# Mutations in a minibinder against ribosomal protein uL22

The target is bacterial large ribosomal subunit protein uL22, shown here as a full chain or one domain of it.

Target sequence: MEAKAKFTYIRQSPRKLRLVVDLVRGKGVQEALDCLKFQRKVGAVDVSKLIRSAVANALQKGGARADRLFVKTIMVDQAAIMKRFMPRAKGSASSIQKKLSHMTVVLDERI

Starting minibinder: PPIELYTAKELKGMSKKFLLDRMGRLVVAKKNGELDKKDVQDQFKMTFQAIEIKDADEPDEEDNFLIIKYILQFLNQ

The two are predicted to dock like this:
Amino acid sequence: MEAKAKFTYIRQSPRKLRLVVDLVRGKGVQEALDCLKFQRKVGAVDVSKLIRSAVANALQKGGARADRLFVKTIMVDQAAIMKRFMPRAKGSASSIQKKLSHMTVVLDERI
Amino acid sequence: PPIELYTAKELKGMSKKFLLDRMGRLVVAKKNGELDKKDVQDQFKMTFQAIEIKDADEPDEEDNFLIIKYILQFLNQ
């Protein structure tokens, strides 16, 4: 059985999130959480919350074995760029672009 | 002490600490067969849903890992 979750418009760059995502891809859910617990990056919080949502979706379906759940697929996509204006001292303003991210996870049971 | 059944509305009015403790208690209740299978499933889901509302206001990284741990323990039974 598969359990999925997707977070959109995450205020972390895709590059930073991909570093964290690569650490957990293919791991069992418990193993992935142990790895994420010792990370010191904000991206680890986002990935752990994504996994929480997917595990909660497995709870709703029922029948899943927790010791068999693993991260089958996890992806980071670039979302729309968020633009902000920052006032400058000389009476001009400049546009700041912040990349946002979408993350998708699919959990599945190992055989 | 016997575990009490609450409605979703009642759970949403409870503190995050109470709801987290309740998640752990429901894991034990499922293990010991203290409730009907449907009741324990419904209570656990409602408790988690109430926590999600509180977590939006009171985010805590340690709570996140604890919540996942309880869900995995609940599923493993």

Structures and outcomes alike are computed, not measured: each effect reported here rests on how a structure prediction model scores the interface.

## Q41R

What happens when Q41, on the binder's helix 3, becomes arginine?

Predicted affinity holds about level, so the running best remains the starting design. Q41 makes a hydrogen bond to the backbone of the target's L59, a helix residue. R41 has no steady contact with the target in the model. The longer, charged side chain gives up that bond at no clear cost, which suggests that the bond contributes little.

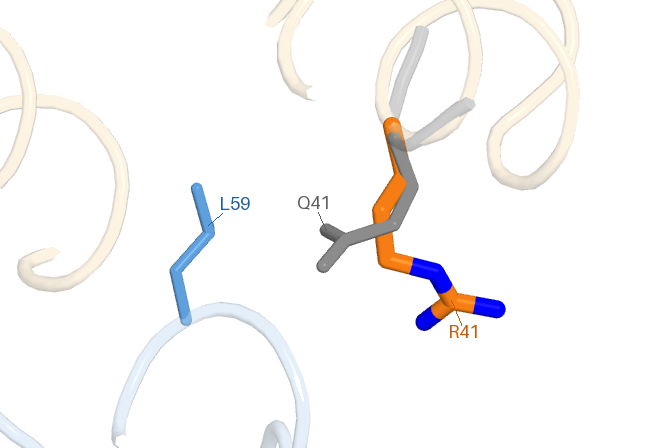
Close-up of Q41R, with the old side chain in gray, the new one in orange and the target's L59 in blue. Throughout, dashed lines are the polar contacts of just the one model drawn; the description keeps to bonds found in a majority of the models.

## E52M and L72M

Can methionine stand in at two places at once, for E52 on helix 3 and L72 on helix 4?

The variant shows a large predicted loss, and neither mutation is kept. In the running best, E52 only grazes the target's R52, while L72 sits against V29, V55 and A66 of the target. The variant's placement is too uncertain to say what either methionine touches. One mutation removes a negative charge near an arginine and the other reshapes a nonpolar contact, but this pair cannot show which matters more.

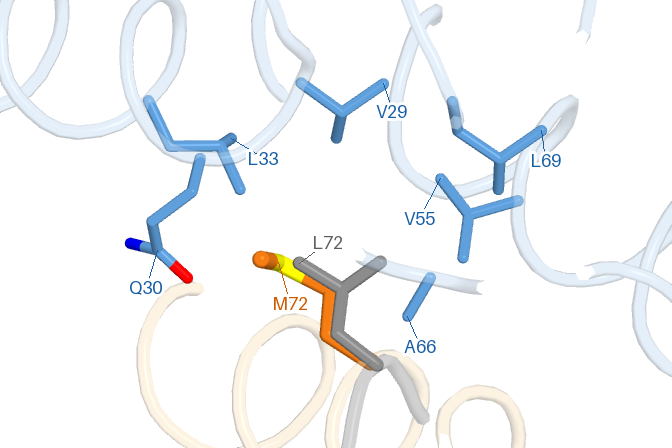
Close-up of L72M, laid onto the earlier design's pose, with the target's V29, L33, V55 and A66 among the residues drawn.

## L72Y

And if L72 alone is changed, this time to tyrosine?

Predicted affinity falls sharply, and L72 stays. The leucine nestles against the target's V29, V55 and A66, all small or medium nonpolar residues. The model does not place Y72 reliably, so its new contacts are unknown. A likely reason for the loss is size: tyrosine is much bulkier than leucine, and it brings a polar hydroxyl to a nonpolar patch.

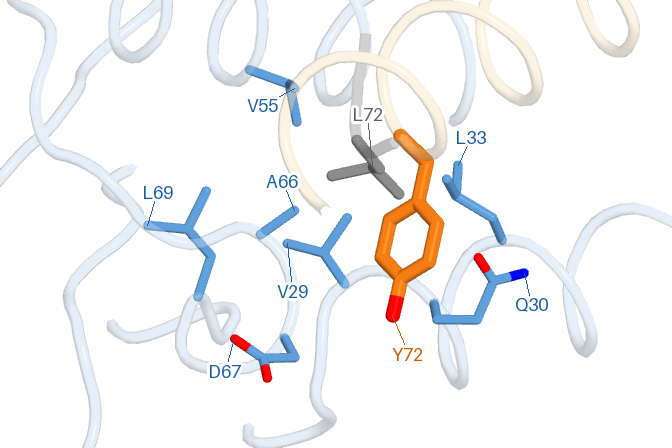
Close-up of L72Y, with the target's V29, L33, V55 and A66 among the residues drawn.

## N64D and N76E

What do two added negative charges do on helix 4, one at N64 and one at N76?

There is a plain predicted loss, and both asparagines are retained. N64 hydrogen-bonds to the target's S48 and R52, and N76 rests against A66. Neither new side chain has a dependable position in the model. An acid near R52 might look attractive on charge alone, so the contacts do not explain the result, and the two mutations cannot be told apart here.

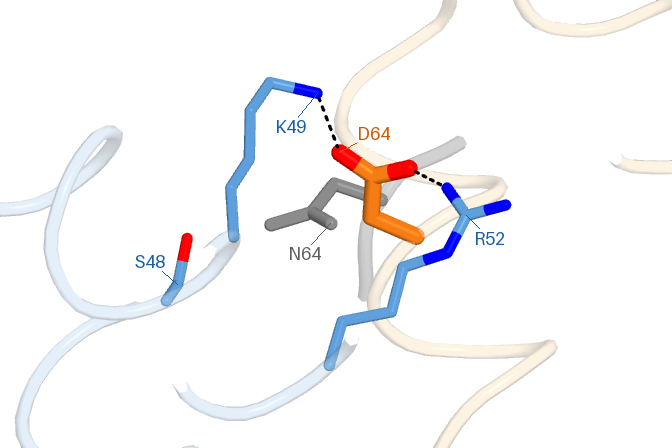
Close-up of N64D, with the target's S48, K49 and R52.

## I67L and L75K

How does the binder fare with I67L and L75K together, both on helix 4?

Badly: the predicted loss is large, and the running best is unchanged. I67 lies against the target's R52, and L75 against A58 and L59. The modelled pose of the variant is not firm enough to read new contacts. Placing a charged lysine beside nonpolar residues is a plausible source of trouble, though I67L may share the blame.

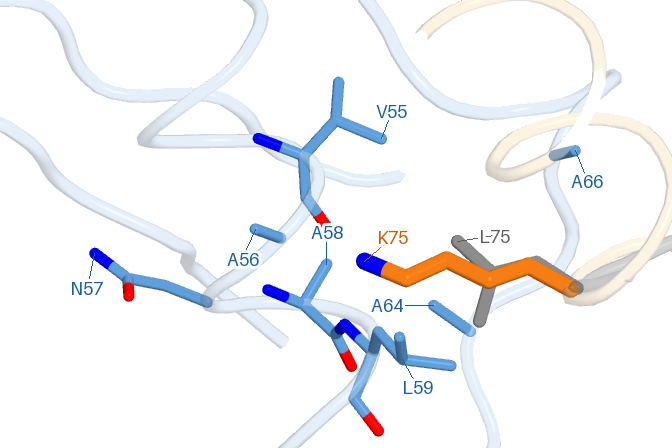
Close-up of L75K, laid onto the earlier design's pose, with the target's V55, L59, A64 and A66 among the residues drawn.

## Q41I and I51A

What follows when Q41 becomes isoleucine and I51, also on helix 3, becomes alanine?

This brings a predicted gain, so both mutations are carried forward. The cause is not obvious. Q41's hydrogen bond to the backbone of L59 disappears, I41 finds no steady contact in its place, and position 51 has none before or after. The changes appear elsewhere: L75 now also meets the target's A66, and N76 hydrogen-bonds to the backbone of D67. Whether one mutation or both deserve the credit stays open.

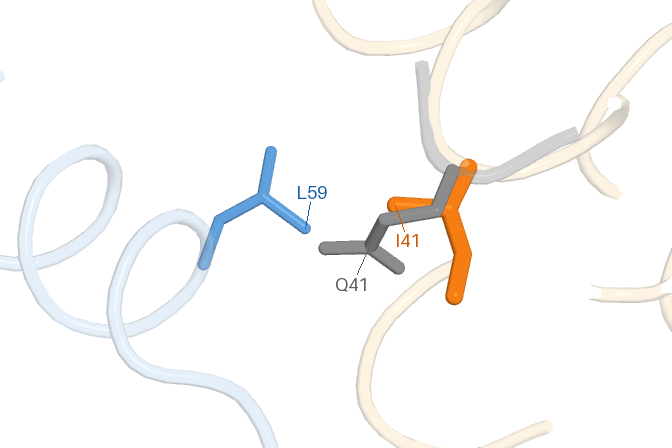
Close-up of Q41I, with the target's L59.

## V28E and L72Y

In this new background, what does L72Y do alongside V28E, a mutation on helix 2?

Predicted affinity again drops by a wide margin, and neither mutation is adopted. V28 has no steady target contact to lose, whereas L72 still packs against V29, V55 and A66. Neither new side chain is placed with confidence. Since L72Y alone was already costly in the starting design, the bulky tyrosine is a reasonable suspect here too; the separate effect of V28E is unknown.

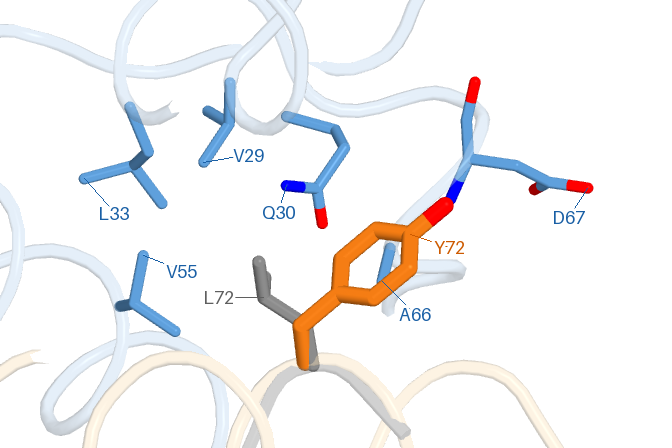
Close-up of L72Y, laid onto the earlier design's pose, with the target's V29, L33, V55 and A66 among the residues drawn.

## I68L

Is leucine an acceptable replacement for I68 on helix 4?

Not according to the model, which gives a large predicted loss, and I68 stays. The isoleucine packs against the target's L33 and R52, both on helices. The pose with L68 is unreliable, so what replaces those contacts is unclear. The two side chains are equally greasy and nearly equal in size, which hints that their different shape matters, but the contacts do not settle it.

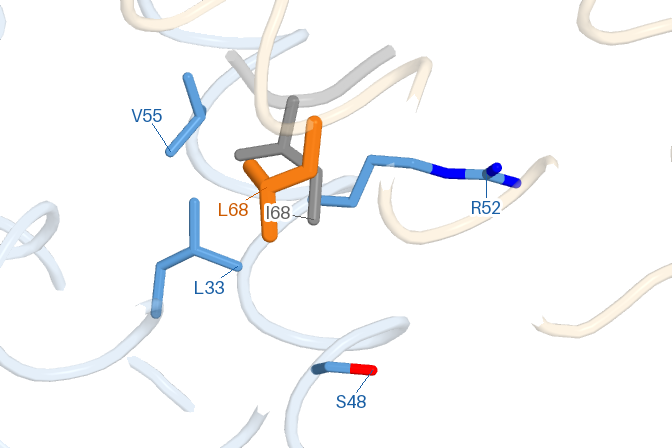
Close-up of I68L, with the target's L33, S48, R52 and V55.

## P59Q and N64E

What if P59, in the loop before helix 4, becomes glutamine while N64 becomes glutamate?

Another large predicted loss, and the running best carries on without them. P59 only brushes the target's K49, while N64 hydrogen-bonds to S48 and R52 and also lies against R52. The model does not settle where Q59 or E64 goes. As with N64D, an acid offered to a basic neighborhood comes with a loss, but once more a second mutation is present, so N64E cannot be judged alone.

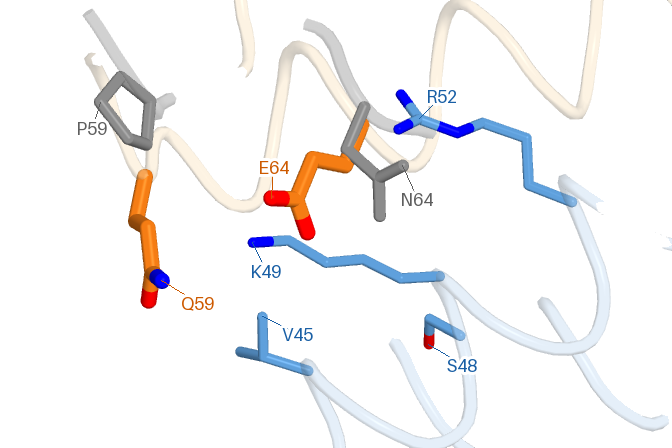
Close-up of N64E and P59Q, with the target's V45, S48, K49 and R52.

## I68Y

Does an aromatic residue suit position 68, where tyrosine replaces I68?

Predicted affinity falls far, and the isoleucine is kept. I68 holds its place against L33 and R52 of the target; Y68 has no trustworthy position. Tyrosine is larger and more polar, so it may not fit the space that isoleucine fills. With leucine also costly here, the site looks demanding.

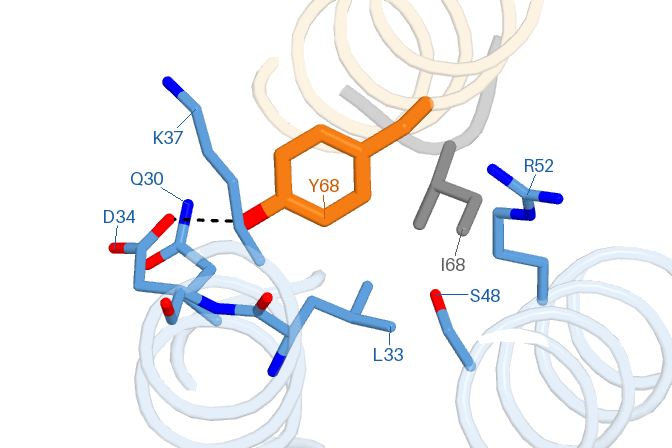
Close-up of I68Y, with the target's L33, K37, S48 and R52 among the residues drawn.

## E52L

With E52 changed on its own, to leucine, how does the variant compare?

It suffers a large predicted loss, so E52 remains. That may seem surprising, because the glutamate makes only slight contact with the target's R52. The variant's own contacts cannot be read with confidence. The likeliest inference is electrostatic: leucine removes a negative charge that faces a positively charged part of the target.

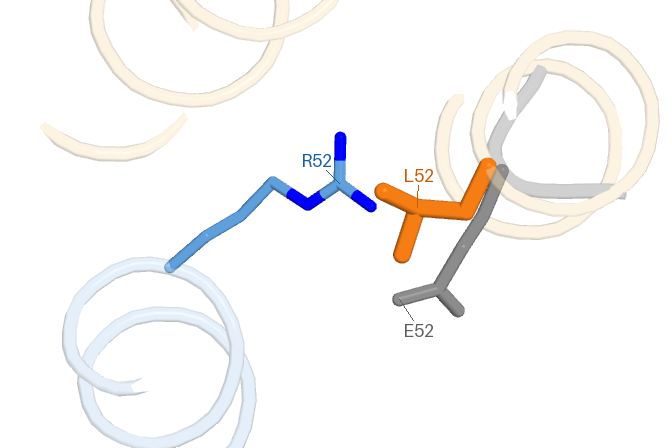
Close-up of E52L, laid onto the earlier design's pose, with the target's R52.

## D55E

What does one extra carbon do at D55, near the end of helix 3, when aspartate becomes glutamate?

Very little: predicted affinity is about unchanged, and D55 is retained. The aspartate forms a salt bridge with the target's R52, while E55 comes only lightly into contact with it. The negative charge survives the mutation, which may be why the weaker contact carries no clear penalty.

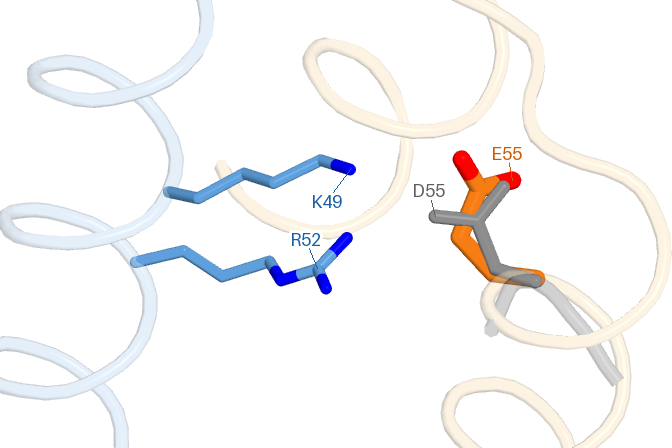
Close-up of D55E, with the target's K49 and R52.

## K45M

Can K45, on helix 3, give up its charge and become methionine?

It can without a clear predicted gain or loss, and the running best keeps its lysine. Both side chains pack against the target's L59 and Q60, so the long, flexible part of the residue seems to matter more than the charge. Elsewhere, D55 gains a salt bridge with K49 and N64 leans on K49, while L72 loses its contacts with V29 and V55, and N76 its contact with A66.

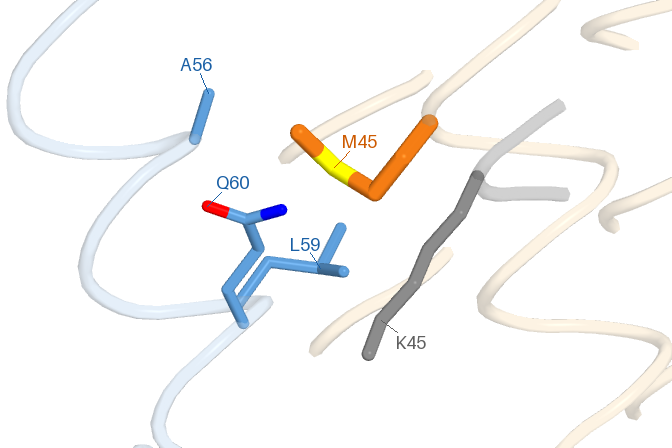
Close-up of K45M, with the target's A56, L59 and Q60.

## I71L

What does a leucine do in place of I71, on helix 4?

It brings a predicted gain, and I71L joins the running best. I71 packs against the target's V55, A56 and L59; L71 meets R52 and V55 instead. Around it, I41 now reaches L59 and Q60, and K45 trades L59 for A56. D55 loses its salt bridge with R52, and N64 its hydrogen bond to S48. The side chain stays nonpolar, and its new shape may let neighbors settle better, but the mixed contacts do not prove that.

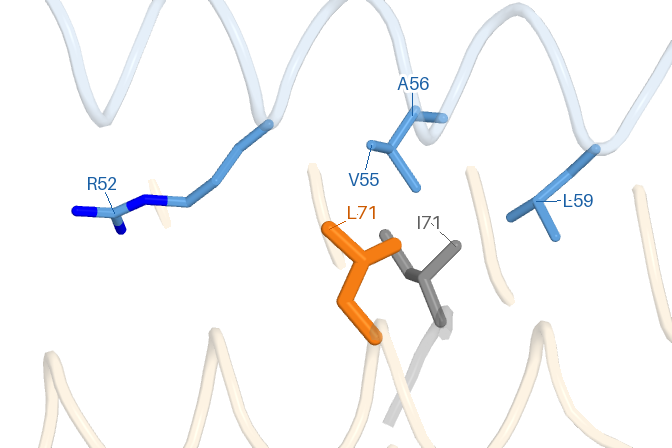
Close-up of I71L, with the target's R52, V55, A56 and L59.

## D55Y

If glutamate is one option at position 55, what about tyrosine?

The predicted loss is large, and D55 stays. The contacts alone would not suggest it: D55 merely grazes K49 in the running best, while Y55 lightly touches V45, K49 and R52, and I67 picks up packing on R52. What goes missing is the negative charge beside two basic residues. D55E, which keeps that charge, holds level, so charge is the more plausible explanation.

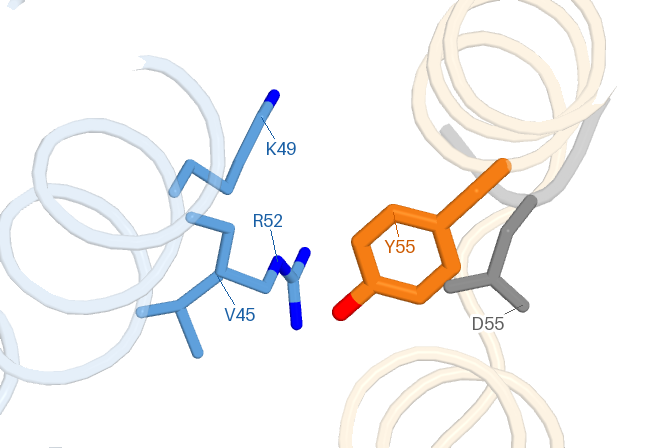
Close-up of D55Y, with the target's V45, K49 and R52.

## N64G

What becomes of the interface when N64 is changed alone, to glycine?

Predicted affinity falls steeply, and the asparagine is kept. N64 hydrogen-bonds to the target's R52. Glycine has no side chain with which to make such a bond, a simple reason for the loss, although the variant's pose is too uncertain to confirm it.

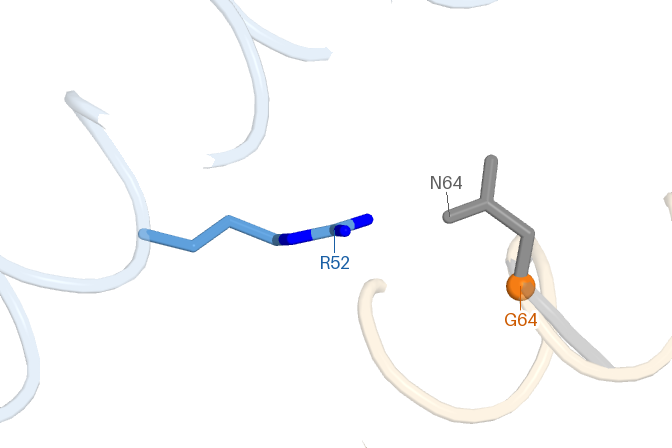
Close-up of N64G, with the target's R52.

## L75F

How does a larger, aromatic side chain perform at L75, near the end of helix 4?

Poorly, with a large predicted loss, so L75 holds its place. The leucine packs against the target's L59, A64, R65 and A66, where a helix gives way to a loop and the next helix begins. F75 has no dependable placement. Its bulk may simply be too much for this spot.

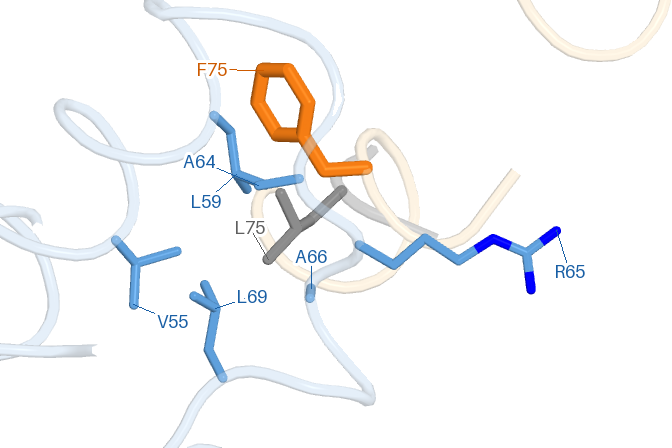
Close-up of L75F, with the target's L59, A64, R65 and A66 among the residues drawn.

## L75A

And a smaller one, with L75 cut back to alanine?

This variant earns a large predicted gain, and L75A is carried forward. Contacts with L59, A64 and R65 go, yet A75 still packs on A66 and adds a hydrogen bond between its backbone and that of A66. N76 also hydrogen-bonds to the backbone of D67 and packs on it. A small side chain probably lets the two chains come closer here, which would also fit the loss with phenylalanine.

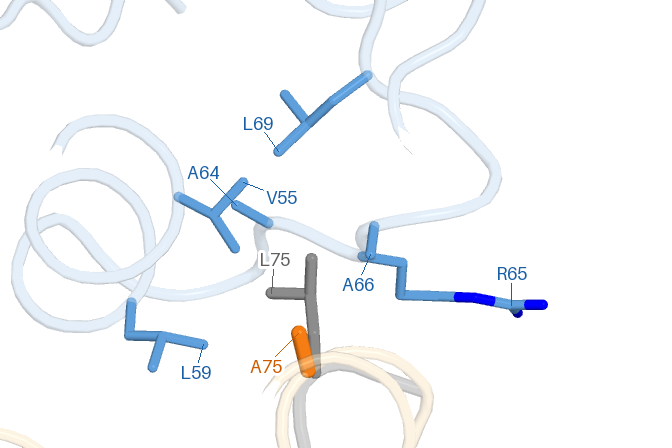
Close-up of L75A, with the target's L59, A64, R65 and A66 among the residues drawn.

## The final design

Which design ends up best overall? It is the last variant, carrying Q41I, I51A, I71L and L75A, with a large predicted gain over the start.

Final minibinder: PPIELYTAKELKGMSKKFLLDRMGRLVVAKKNGELDKKDVIDQFKMTFQAAEIKDADEPDEEDNFLIIKYLLQFANQ

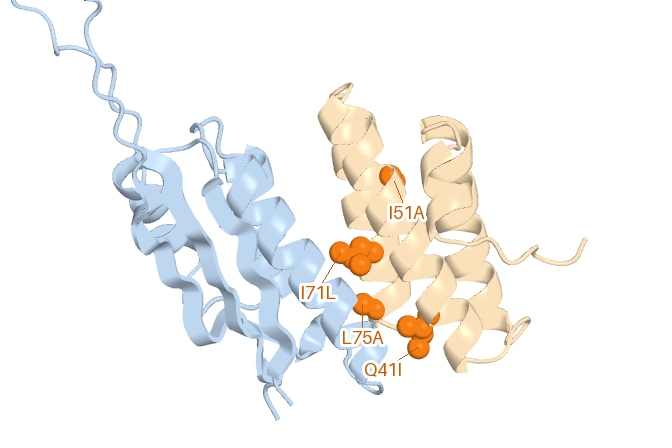
The whole final complex, with the target in pale blue, the binder in pale orange and the side chains that differ from the start as orange spheres.

## What does this target want from a binder?

The predictions favor two neighboring helices, 3 and 4, that offer a nonpolar face edged with polar and acidic groups.

On helix 4, I68 packs against the target's L33 and R52, and both replacements tried there are costly. Position 72 favors leucine: tyrosine is costly alone, and methionine was tried only beside E52M. Position 71 also wants a nonpolar side chain, with leucine ahead of isoleucine. At position 75, small is best: alanine sits close to A66, phenylalanine is costly, and lysine appears only in a losing pair.

The target's K49 and R52 call for a negative charge from helix 3. E52 bridges both in the final model, and losing its charge is costly. At position 55 either acid serves, but tyrosine does not. More acid is not always better, though: N64, which hydrogen-bonds to R52, is best left as asparagine. Glycine is costly there, and both acids appear only in losing pairs.

Around L59 and Q60 the demands are looser. Position 45 accepts lysine or methionine, and position 41 tolerates glutamine or arginine. I41 arrived in a winning pair with I51A, so its own share is uncertain.

The predictions therefore advise against bulky aromatics at positions 55, 68, 72 and 75, and against removing the acid at 52 or 55. Whether any of these designs truly binds remains to be tested.